# Side-Chain Swaps in an Antibody Against Bacterial Methionine--tRNA Ligase

The starting design was an antibody Fv set against a sequence from bacterial methionine--tRNA ligase, the enzyme that attaches methionine to its tRNA. The structures and binding effects described here all came from a structure prediction model, not from laboratory experiments.

Target: MAADETQVDISEFARLDLRTGTVLEAAAVEGSDKLVVMKIDIGGEVRQIVASIRASYAPESLAGKKTVVLANLKKALIRGVESHGMILAAGSPEGIVLLRPESDIDSGVRIR

Starting design: VH: QVQLVQSGAEVKKPGASVKVSCKASGYDSTVYTAVWVRQAPGQGLEWMGDLNYDSGRTFYSENFKGRVTMTRDTSTSTVYMELSSLRSEDTAVYYCARQEYEDPDFEHWGQGTLVTVSS VL: DIQMTQSPSSLSASVGDRVTITCQASQDIIYELSWYQQKPGKAPKLLIYYAKQLEDGVPSRFSGSGSGQDYTLTISSLQPEDFATYYCLQSYRRPYTFGQGTKLEIK

Predicted structure:
């Protein structure tokens, strides 16, 4: 997705419900070389989230990882799998890199 | 494994319009970007525009000067590209491609639809 | 708009040769460059994304390199099936733009 050229107000950013999360379990999405489906604890609630990170993260390596989650994203179907939320990552020539809190922190903490 | 299937070849007169369809075979997604790329005979690839399937939002190349319209029909999981006011230089193969969820590249491509514009 | 200048426009090579194809962007595209292979009568096929990441199923003789404005596709030992036209694509800013293509022919 190309970068948006338009500036945003701080109030528009505040509409995004970004939280810390912890991956509880993960599996490959059948028929896809790039997709992982995860169960992520976002603070007393567990979300199923699909992400295109398998090229850099084996599903079995994901349990226990801290993440940054956009929690108020509309539900979607991705290759037939329901996804509710999004984890943040950056693409690079060396691979996909997940964003995570710099220090240890509880799940479900709001990000500002 | 994902196959994009496009509508068949078309022959058109100058000034007419053409509408090309594209539909994924197999499992479907509600979030992706549908991309349209054309290739004139013996020429390179040209991005025409794209459509965010989830929202219906579109982005068009200025090279078509409002002659292109991209739409989707969520009830049939089909995307469309319509090119109006056809000219002979619009003779080309028209490809749909898909920029999958969270991916920057055009991973999946349709088979292409030849549109021939002749008098 | 970002211009993609691809070179060479064509080249002749033999099976087993090492070849390189370059794309230069008119501005920094921050690794949002992909490489495609197209054979006559067929749709393009993705080879490399994020400048260097190899698409699943693509032979390891294909590699990508570069940064900023300058990117390179390398085929380390040509095989008969590699004779095709190659395109780069920047997907950093709309309008997305392809290089003009490099036709790789058998010598």

Residues are numbered sequentially along each chain, not by an antibody scheme. Antibody residues carry a VH or VL label, and unlabelled ones belong to the target.

In the starting model, CDR-H1 lay along the strand and loop from Ala76 to Gly80, hydrogen bonding to their backbone. CDR-H3 reached Ser52 and Ile78, while VH Asp103, VH Asp105, VH Glu107 and VL Glu55 formed salt bridges with Lys34. CDR-L1 and CDR-L2 covered Gly91 to Gly95, and VL Asp56 sat beside Asp33. Each variant was built on the best design so far, called the working design, and compared with it.

## 1. VH 28 and VL 53

The first variant swapped VH Asp28 to Leu and VL Gln53 to Met, and predicted affinity rose. In CDR-H1, VH Leu28 kept the aspartate's backbone hydrogen bond with Gly80, added one with Arg79 and packed against Leu77. In CDR-L2, VL Met53 still rested on Gly95 but lacked the glutamine's bond to the Ser92 backbone. Nonpolar side chains are cheaper to bury than polar ones, which may have helped at either site. Both swaps entered the working design.

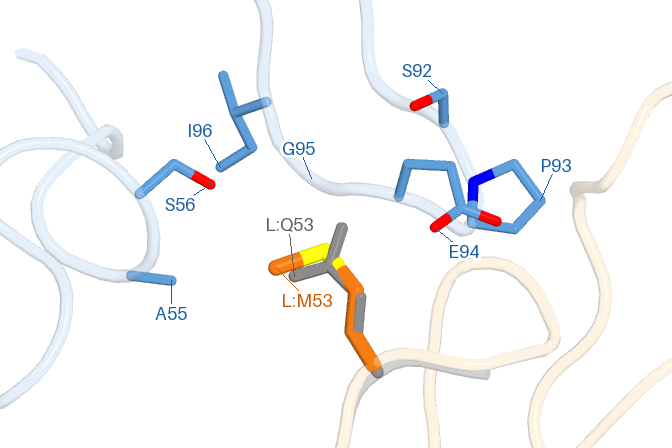
VL Gln53 to Met near Ser92 and Gly95, with the old side chain gray, the new one orange and target residues blue. Only one of the repeated predictions is pictured each time, with dashes for its possible hydrogen bonds; some don't hold up in repeat predictions, and the text doesn't count them.

## 2. VH 102

Swapping VH Glu102 to Gln made the modelled interaction stronger. Either residue at this CDR-H3 position hydrogen bonded to the Ser52 backbone, so the contacts did not explain the gain. Possibly a neutral amide was easier to strip of water than a carboxylate with no salt bridge to repay the cost. The swap was carried forward.

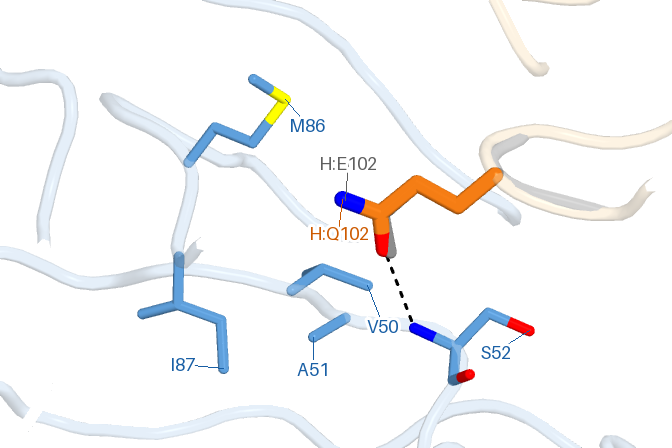
VH Glu102 to Gln beside Val50, Ala51 and Ser52.

## 3. VH 29 and VL 31

With VH Ser29 to Ala and VL Tyr31 to Phe, the variant scored below the working design. Each swap removed a hydroxyl. VL Phe31, in CDR-L1, stayed on Pro93 and also reached Ser92. VH Ala29, however, lost the serine's hydrogen bond to the Arg79 backbone, and VH Leu28 lost its own bond there. The loosened CDR-H1 was the likelier cause, though neither swap was tested alone. Neither was kept.

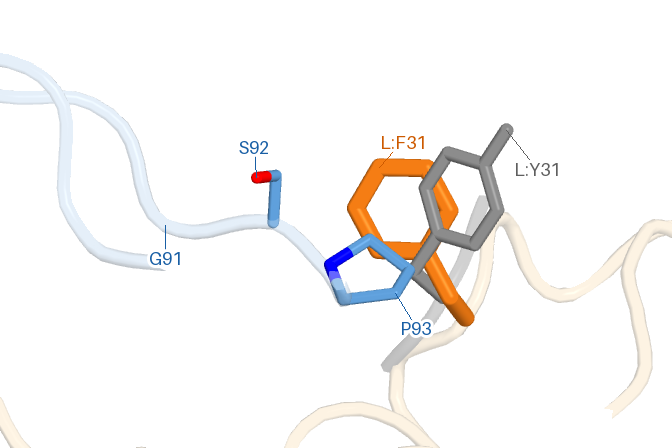
VL Tyr31 to Phe next to Gly91, Ser92 and Pro93.

## 4. VH 30 and VH 105

VH Thr30 to Ile, paired with VH Asp105 to Glu, was computed to be strongly unfavorable. VH Ile30 retained the packing and main-chain bond with Leu77, but had no hydroxyl to offer that residue's backbone. VH Glu105 preserved the salt bridge to Lys34, although VH Asp103 lost its own, and VH Leu28 came off Leu77. Covering a backbone group without supplying a partner is often costly, which made the isoleucine a suspect. The pair was discarded.

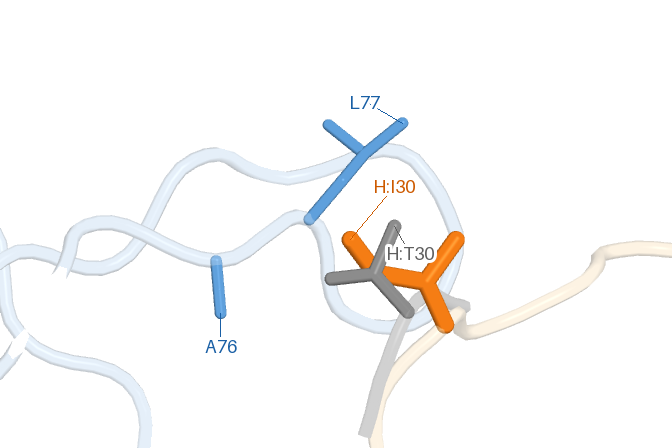
VH Thr30 to Ile beside Ala76 and Leu77.

## 5. VL 52

Predicted affinity fell sharply when VL Lys52 was swapped to Tyr. The lysine, in CDR-L2, had packed on Pro93 and formed a salt bridge with Glu94. Tyrosine reproduced only the packing. Because nothing else was swapped, this was good evidence that the charge pair mattered, and the lysine stayed.

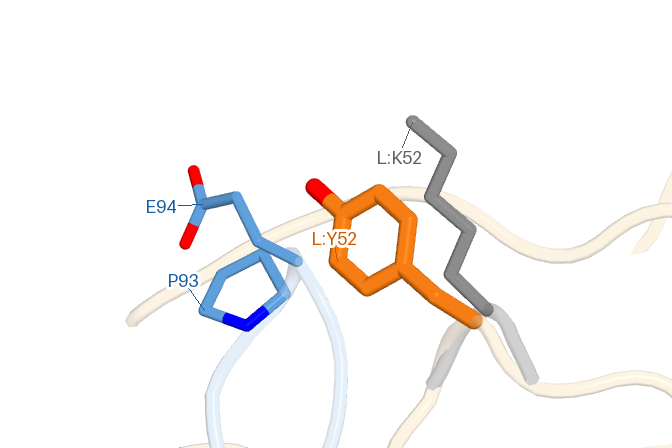
VL Lys52 to Tyr facing Pro93 and Glu94.

## 6. VH 27 and VH 29

The next variant combined VH Tyr27 to Gly with VH Ser29 to Tyr, and scored far below the working design. Glycine left no ring to lie against Arg79, while VH Tyr29 only brushed that residue and lacked the serine's hydrogen bond. VH Leu28 lost contacts with Leu77 and Arg79, and VH Val31 left Ala76. Extra flexibility and misplaced bulk may both have unsettled CDR-H1, and neither swap was retained.

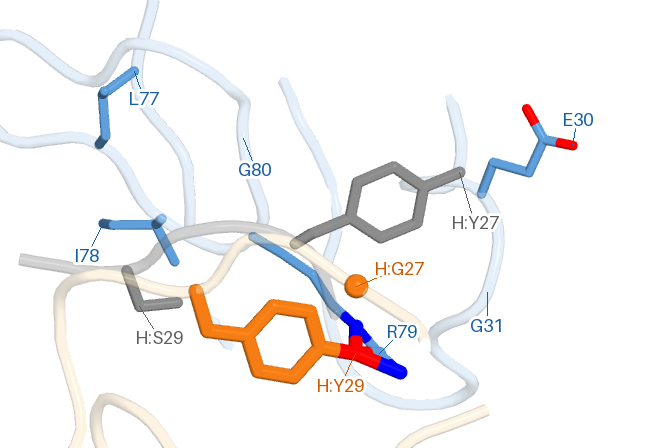
VH Ser29 to Tyr and VH Tyr27 to Gly near Leu77, Ile78, Arg79 and Gly80.

## 7. VH 28, VL 53 and VL 91

Together, VH Leu28 to Asp, VL Met53 to Arg and VL Ser91 to Gly made the modelled interaction much weaker. The restored VH Asp28 had only glancing contact with Leu77, Arg79 and Gly80. VL Arg53 lay on Pro93 instead of Gly95, forming no salt bridge, and VL 91 in CDR-L3 had no lasting contact in either form. VH Asp105 also lost its bridge to Lys34. Placing charges where nonpolar residues had packed was a plausible cause, and the working design stood.

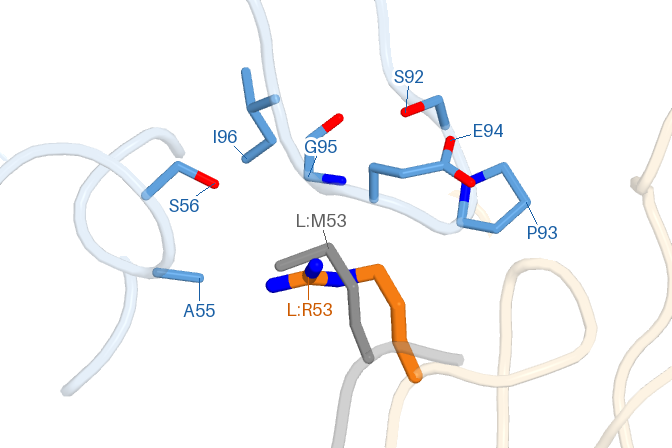
VL Met53 to Arg beside the stretch from Ser92 to Ile96.

## 8. VH 28, VH 103 and VL 49

Swapping VH Leu28 to Val, VH Asp103 to Lys and VL Tyr49 to Trp lowered predicted affinity steeply. The model could not place this variant reliably, so its contacts were unknown. VH Asp103 had paired with Lys34 and bonded to Ser52, and the framework residue VL Tyr49 had packed on Lys34. A new lysine there might have been repelled, but the shorter valine or larger tryptophan could also have contributed. All were dropped.

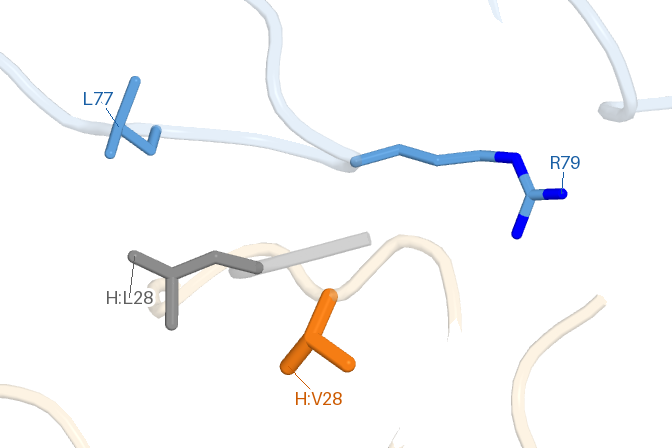
VH Leu28 to Val near Leu77 and Arg79, with the variant laid onto the earlier design's pose.

## 9. VL 51

VL Ala51 to Thr left predicted affinity essentially unchanged. The alanine, in CDR-L2, had just grazed Pro93, whereas threonine packed against it. The added contact brought no evident benefit, so alanine remained.

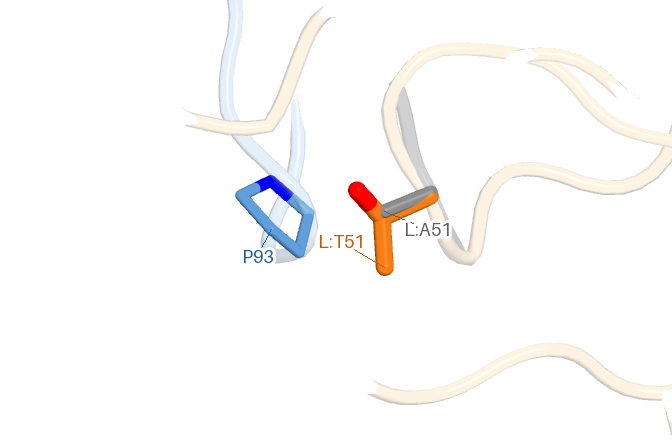
VL Ala51 to Thr next to Pro93.

## 10. VH 29 and VL 51

A variant carrying VH Ser29 to Lys and VL Ala51 to Val was computed to be highly unfavorable. VL Val51 packed on Pro93, much as the similarly sized threonine had, so suspicion fell mainly on VH Lys29. It placed a positive charge near Arg79 and gave up the serine's hydrogen bond. VH Leu28 lost its hold on Leu77, Arg79 and Gly80, and new contacts from VH Thr30 and VL Tyr31 did not compensate. Both swaps were set aside.

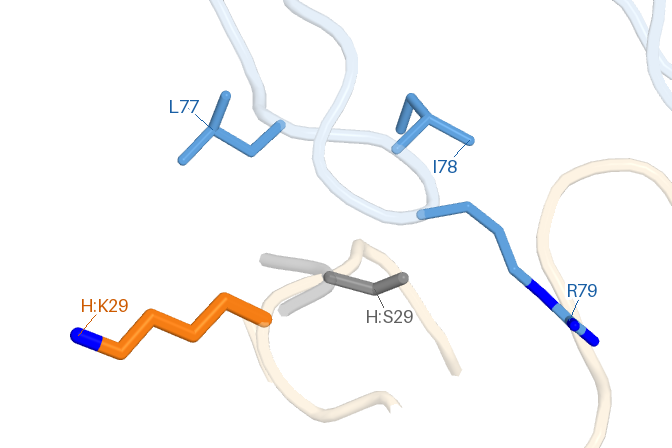
VH Ser29 to Lys near Leu77, Ile78 and Arg79.

## 11. VH 28, VH 101 and VH 102

With VH Leu28 to His, VH Tyr101 to Trp and VH Gln102 to Trp, the modelled interaction became far weaker. No trustworthy binding arrangement emerged. VH Tyr101 had rested on Ile78 and VH Gln102 had bonded to the Ser52 backbone, so adjacent tryptophans may have crowded CDR-H3. The histidine's share could not be separated, and none of the swaps was adopted.

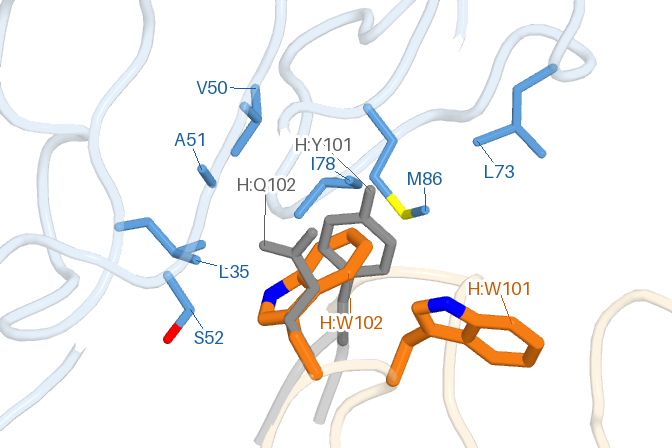
VH Gln102 to Trp and VH Tyr101 to Trp near Ser52, Leu73, Ile78 and Met86.

## 12. VH 27, VL 56 and VL 91

The combination of VH Tyr27 to Phe, VL Asp56 to Arg and VL Ser91 to Leu scored above the working design. VL Asp56, in CDR-L2, had faced the like charge of Asp33, and arginine turned that pairing into a salt bridge. VH Phe27 touched Arg79 more lightly than tyrosine had, while VH Leu28 shifted its packing from Leu77 to Arg79 and Gly80. VL Leu91, like the serine, made no persistent target contact. The charge reversal was the clearest explanation, though it was not isolated. All three swaps joined the working design.

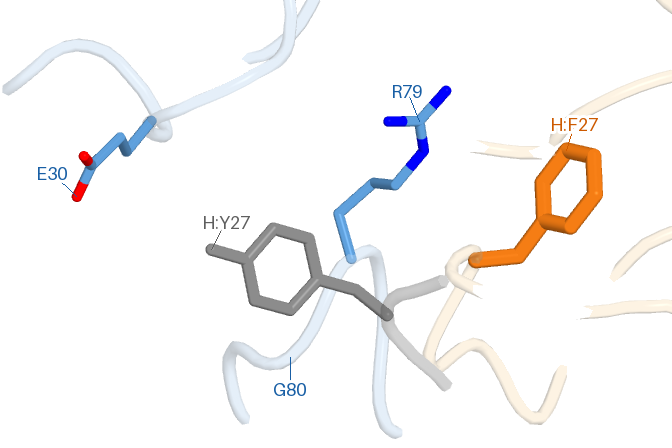
VH Tyr27 to Phe near Glu30, Arg79 and Gly80.

## 13. VL 51

VL Ala51 to Thr, repeated on the updated working design, scored level with it. Threonine again turned a faint touch on Pro93 into packing, suggesting that this contact was worth little in either background. Alanine was kept.

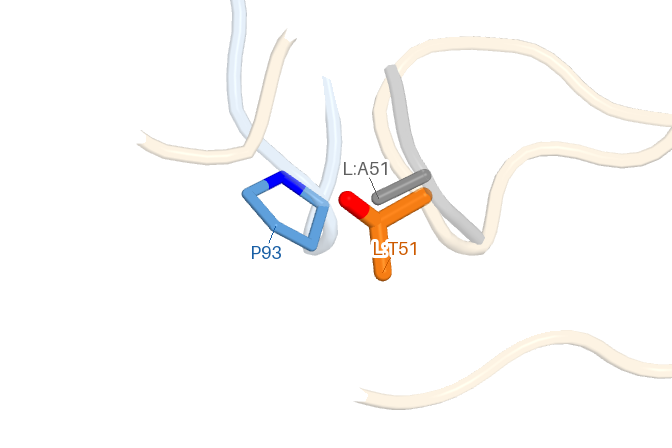
VL Ala51 to Thr beside Pro93 in the updated design.

## 14. VL 31, VL 50 and VL 53

Swapping VL Tyr31 to Trp, VL Tyr50 to Trp and VL Met53 to Tyr produced a large fall in predicted affinity. The original residues had packed against Pro93, the Gly91–Ser92 segment and Gly95, respectively. The variant's placement was too uncertain to read, but enlarging them all may have overfilled a close fit. The working design was unchanged.

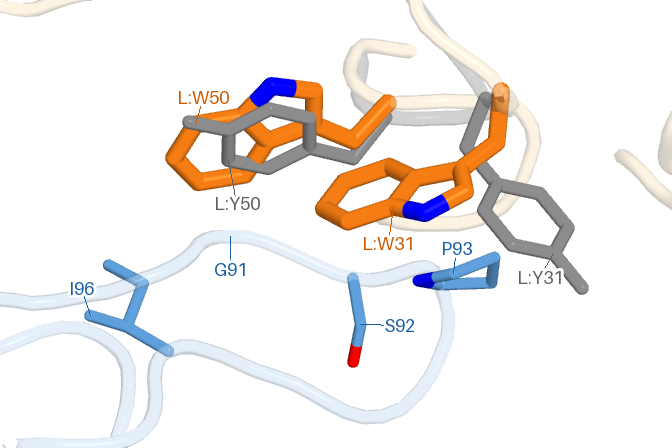
VL Tyr31 to Trp and VL Tyr50 to Trp near Gly91, Ser92, Pro93 and Ile96, with the variant laid onto the earlier design's pose.

## 15. VH 30

VH Thr30 to Ser was computed to be about neutral. Serine lost the packing on Leu77 but preserved the hydrogen bonding to its backbone. Set beside the isoleucine of variant 4, this suggested that the hydroxyl mattered more than the methyl group. Threonine stayed in place.

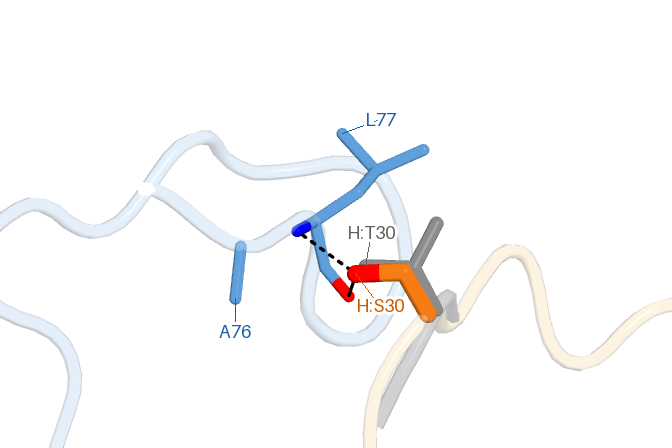
VH Thr30 to Ser beside Ala76 and Leu77.

## 16. VH 105 and VL 30

After VH Asp105 to Glu and VL Ile30 to Gly, the modelled interaction was about as strong as before. The longer acid still bridged to Lys34, VL 30 had no regular target contact either way, and VL Tyr50 gained packing on Ile96. The apparent tolerance for glutamate pointed further toward VH Ile30 as the problem in variant 4. Neither swap was carried forward.

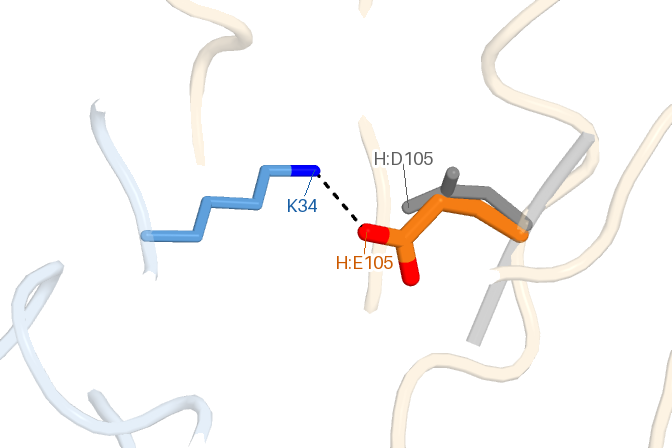
VH Asp105 to Glu facing Lys34.

## 17. VH 28

VH Leu28 to Tyr scored far below the working design. The leucine had packed on Arg79 and Gly80 while its backbone hydrogen bonded to them, but tyrosine retained only packing on Arg79. The larger ring probably kept the backbones from meeting. Leucine was retained.

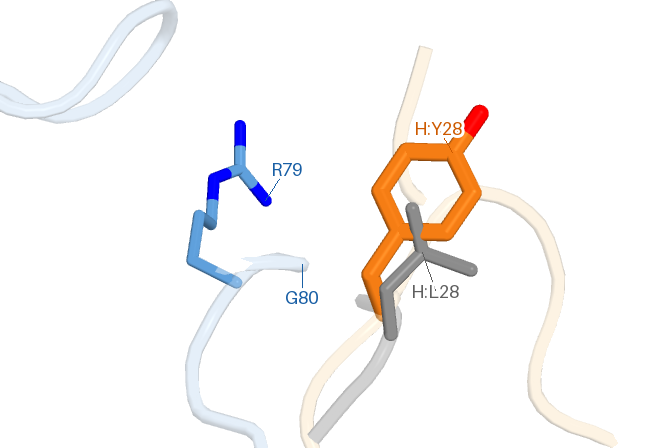
VH Leu28 to Tyr next to Arg79 and Gly80.

## The resulting design

Variant 12 was the best overall, with a confidently modelled interface and a predicted affinity far above the start. It carried VH Phe27, VH Leu28, VH Gln102, VL Met53, VL Arg56 and VL Leu91.

Final design: VH: QVQLVQSGAEVKKPGASVKVSCKASGFLSTVYTAVWVRQAPGQGLEWMGDLNYDSGRTFYSENFKGRVTMTRDTSTSTVYMELSSLRSEDTAVYYCARQEYQDPDFEHWGQGTLVTVSS VL: DIQMTQSPSSLSASVGDRVTITCQASQDIIYELSWYQQKPGKAPKLLIYYAKMLERGVPSRFSGSGSGQDYTLTISSLQPEDFATYYCLQLYRRPYTFGQGTKLEIK

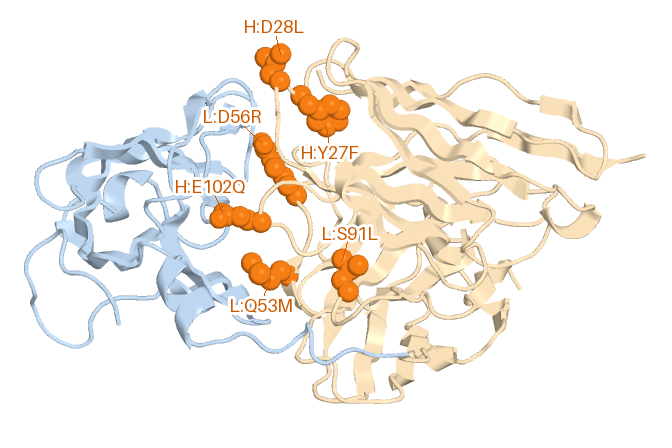
The whole final complex, with the target pale blue, the antibody pale orange and side chains that differ from the start as orange spheres.

## What this target wants

Along Ala76 to Gly80, the predictions favored a CDR-H1 able to bond to the target's backbone, with leucine at VH 28, serine at VH 29 and a small hydroxyl side chain at VH 30. VH Val31 and VH Tyr101 covered Ile78, and beside Ser52 a neutral amide at VH 102 was preferred to an acid.

They also favored matched charges: acids at VH 105, VH 107 and VL 55 around Lys34, lysine at VL 52 for Glu94 and, less certainly, arginine at VL 56 for Asp33. VL Tyr31, VL Tyr50 and VL Met53 supplied the packing from Gly91 to Gly95, while extra contact from VL 51 added nothing evident.

The computed results argued against tyrosine at VH 28 and against giving up the Glu94 salt bridge. On the evidence of combined swaps, they also discouraged replacing VH Ser29, removing the VH 30 hydroxyl, putting a positive charge near Lys34 and introducing several bulky rings at once.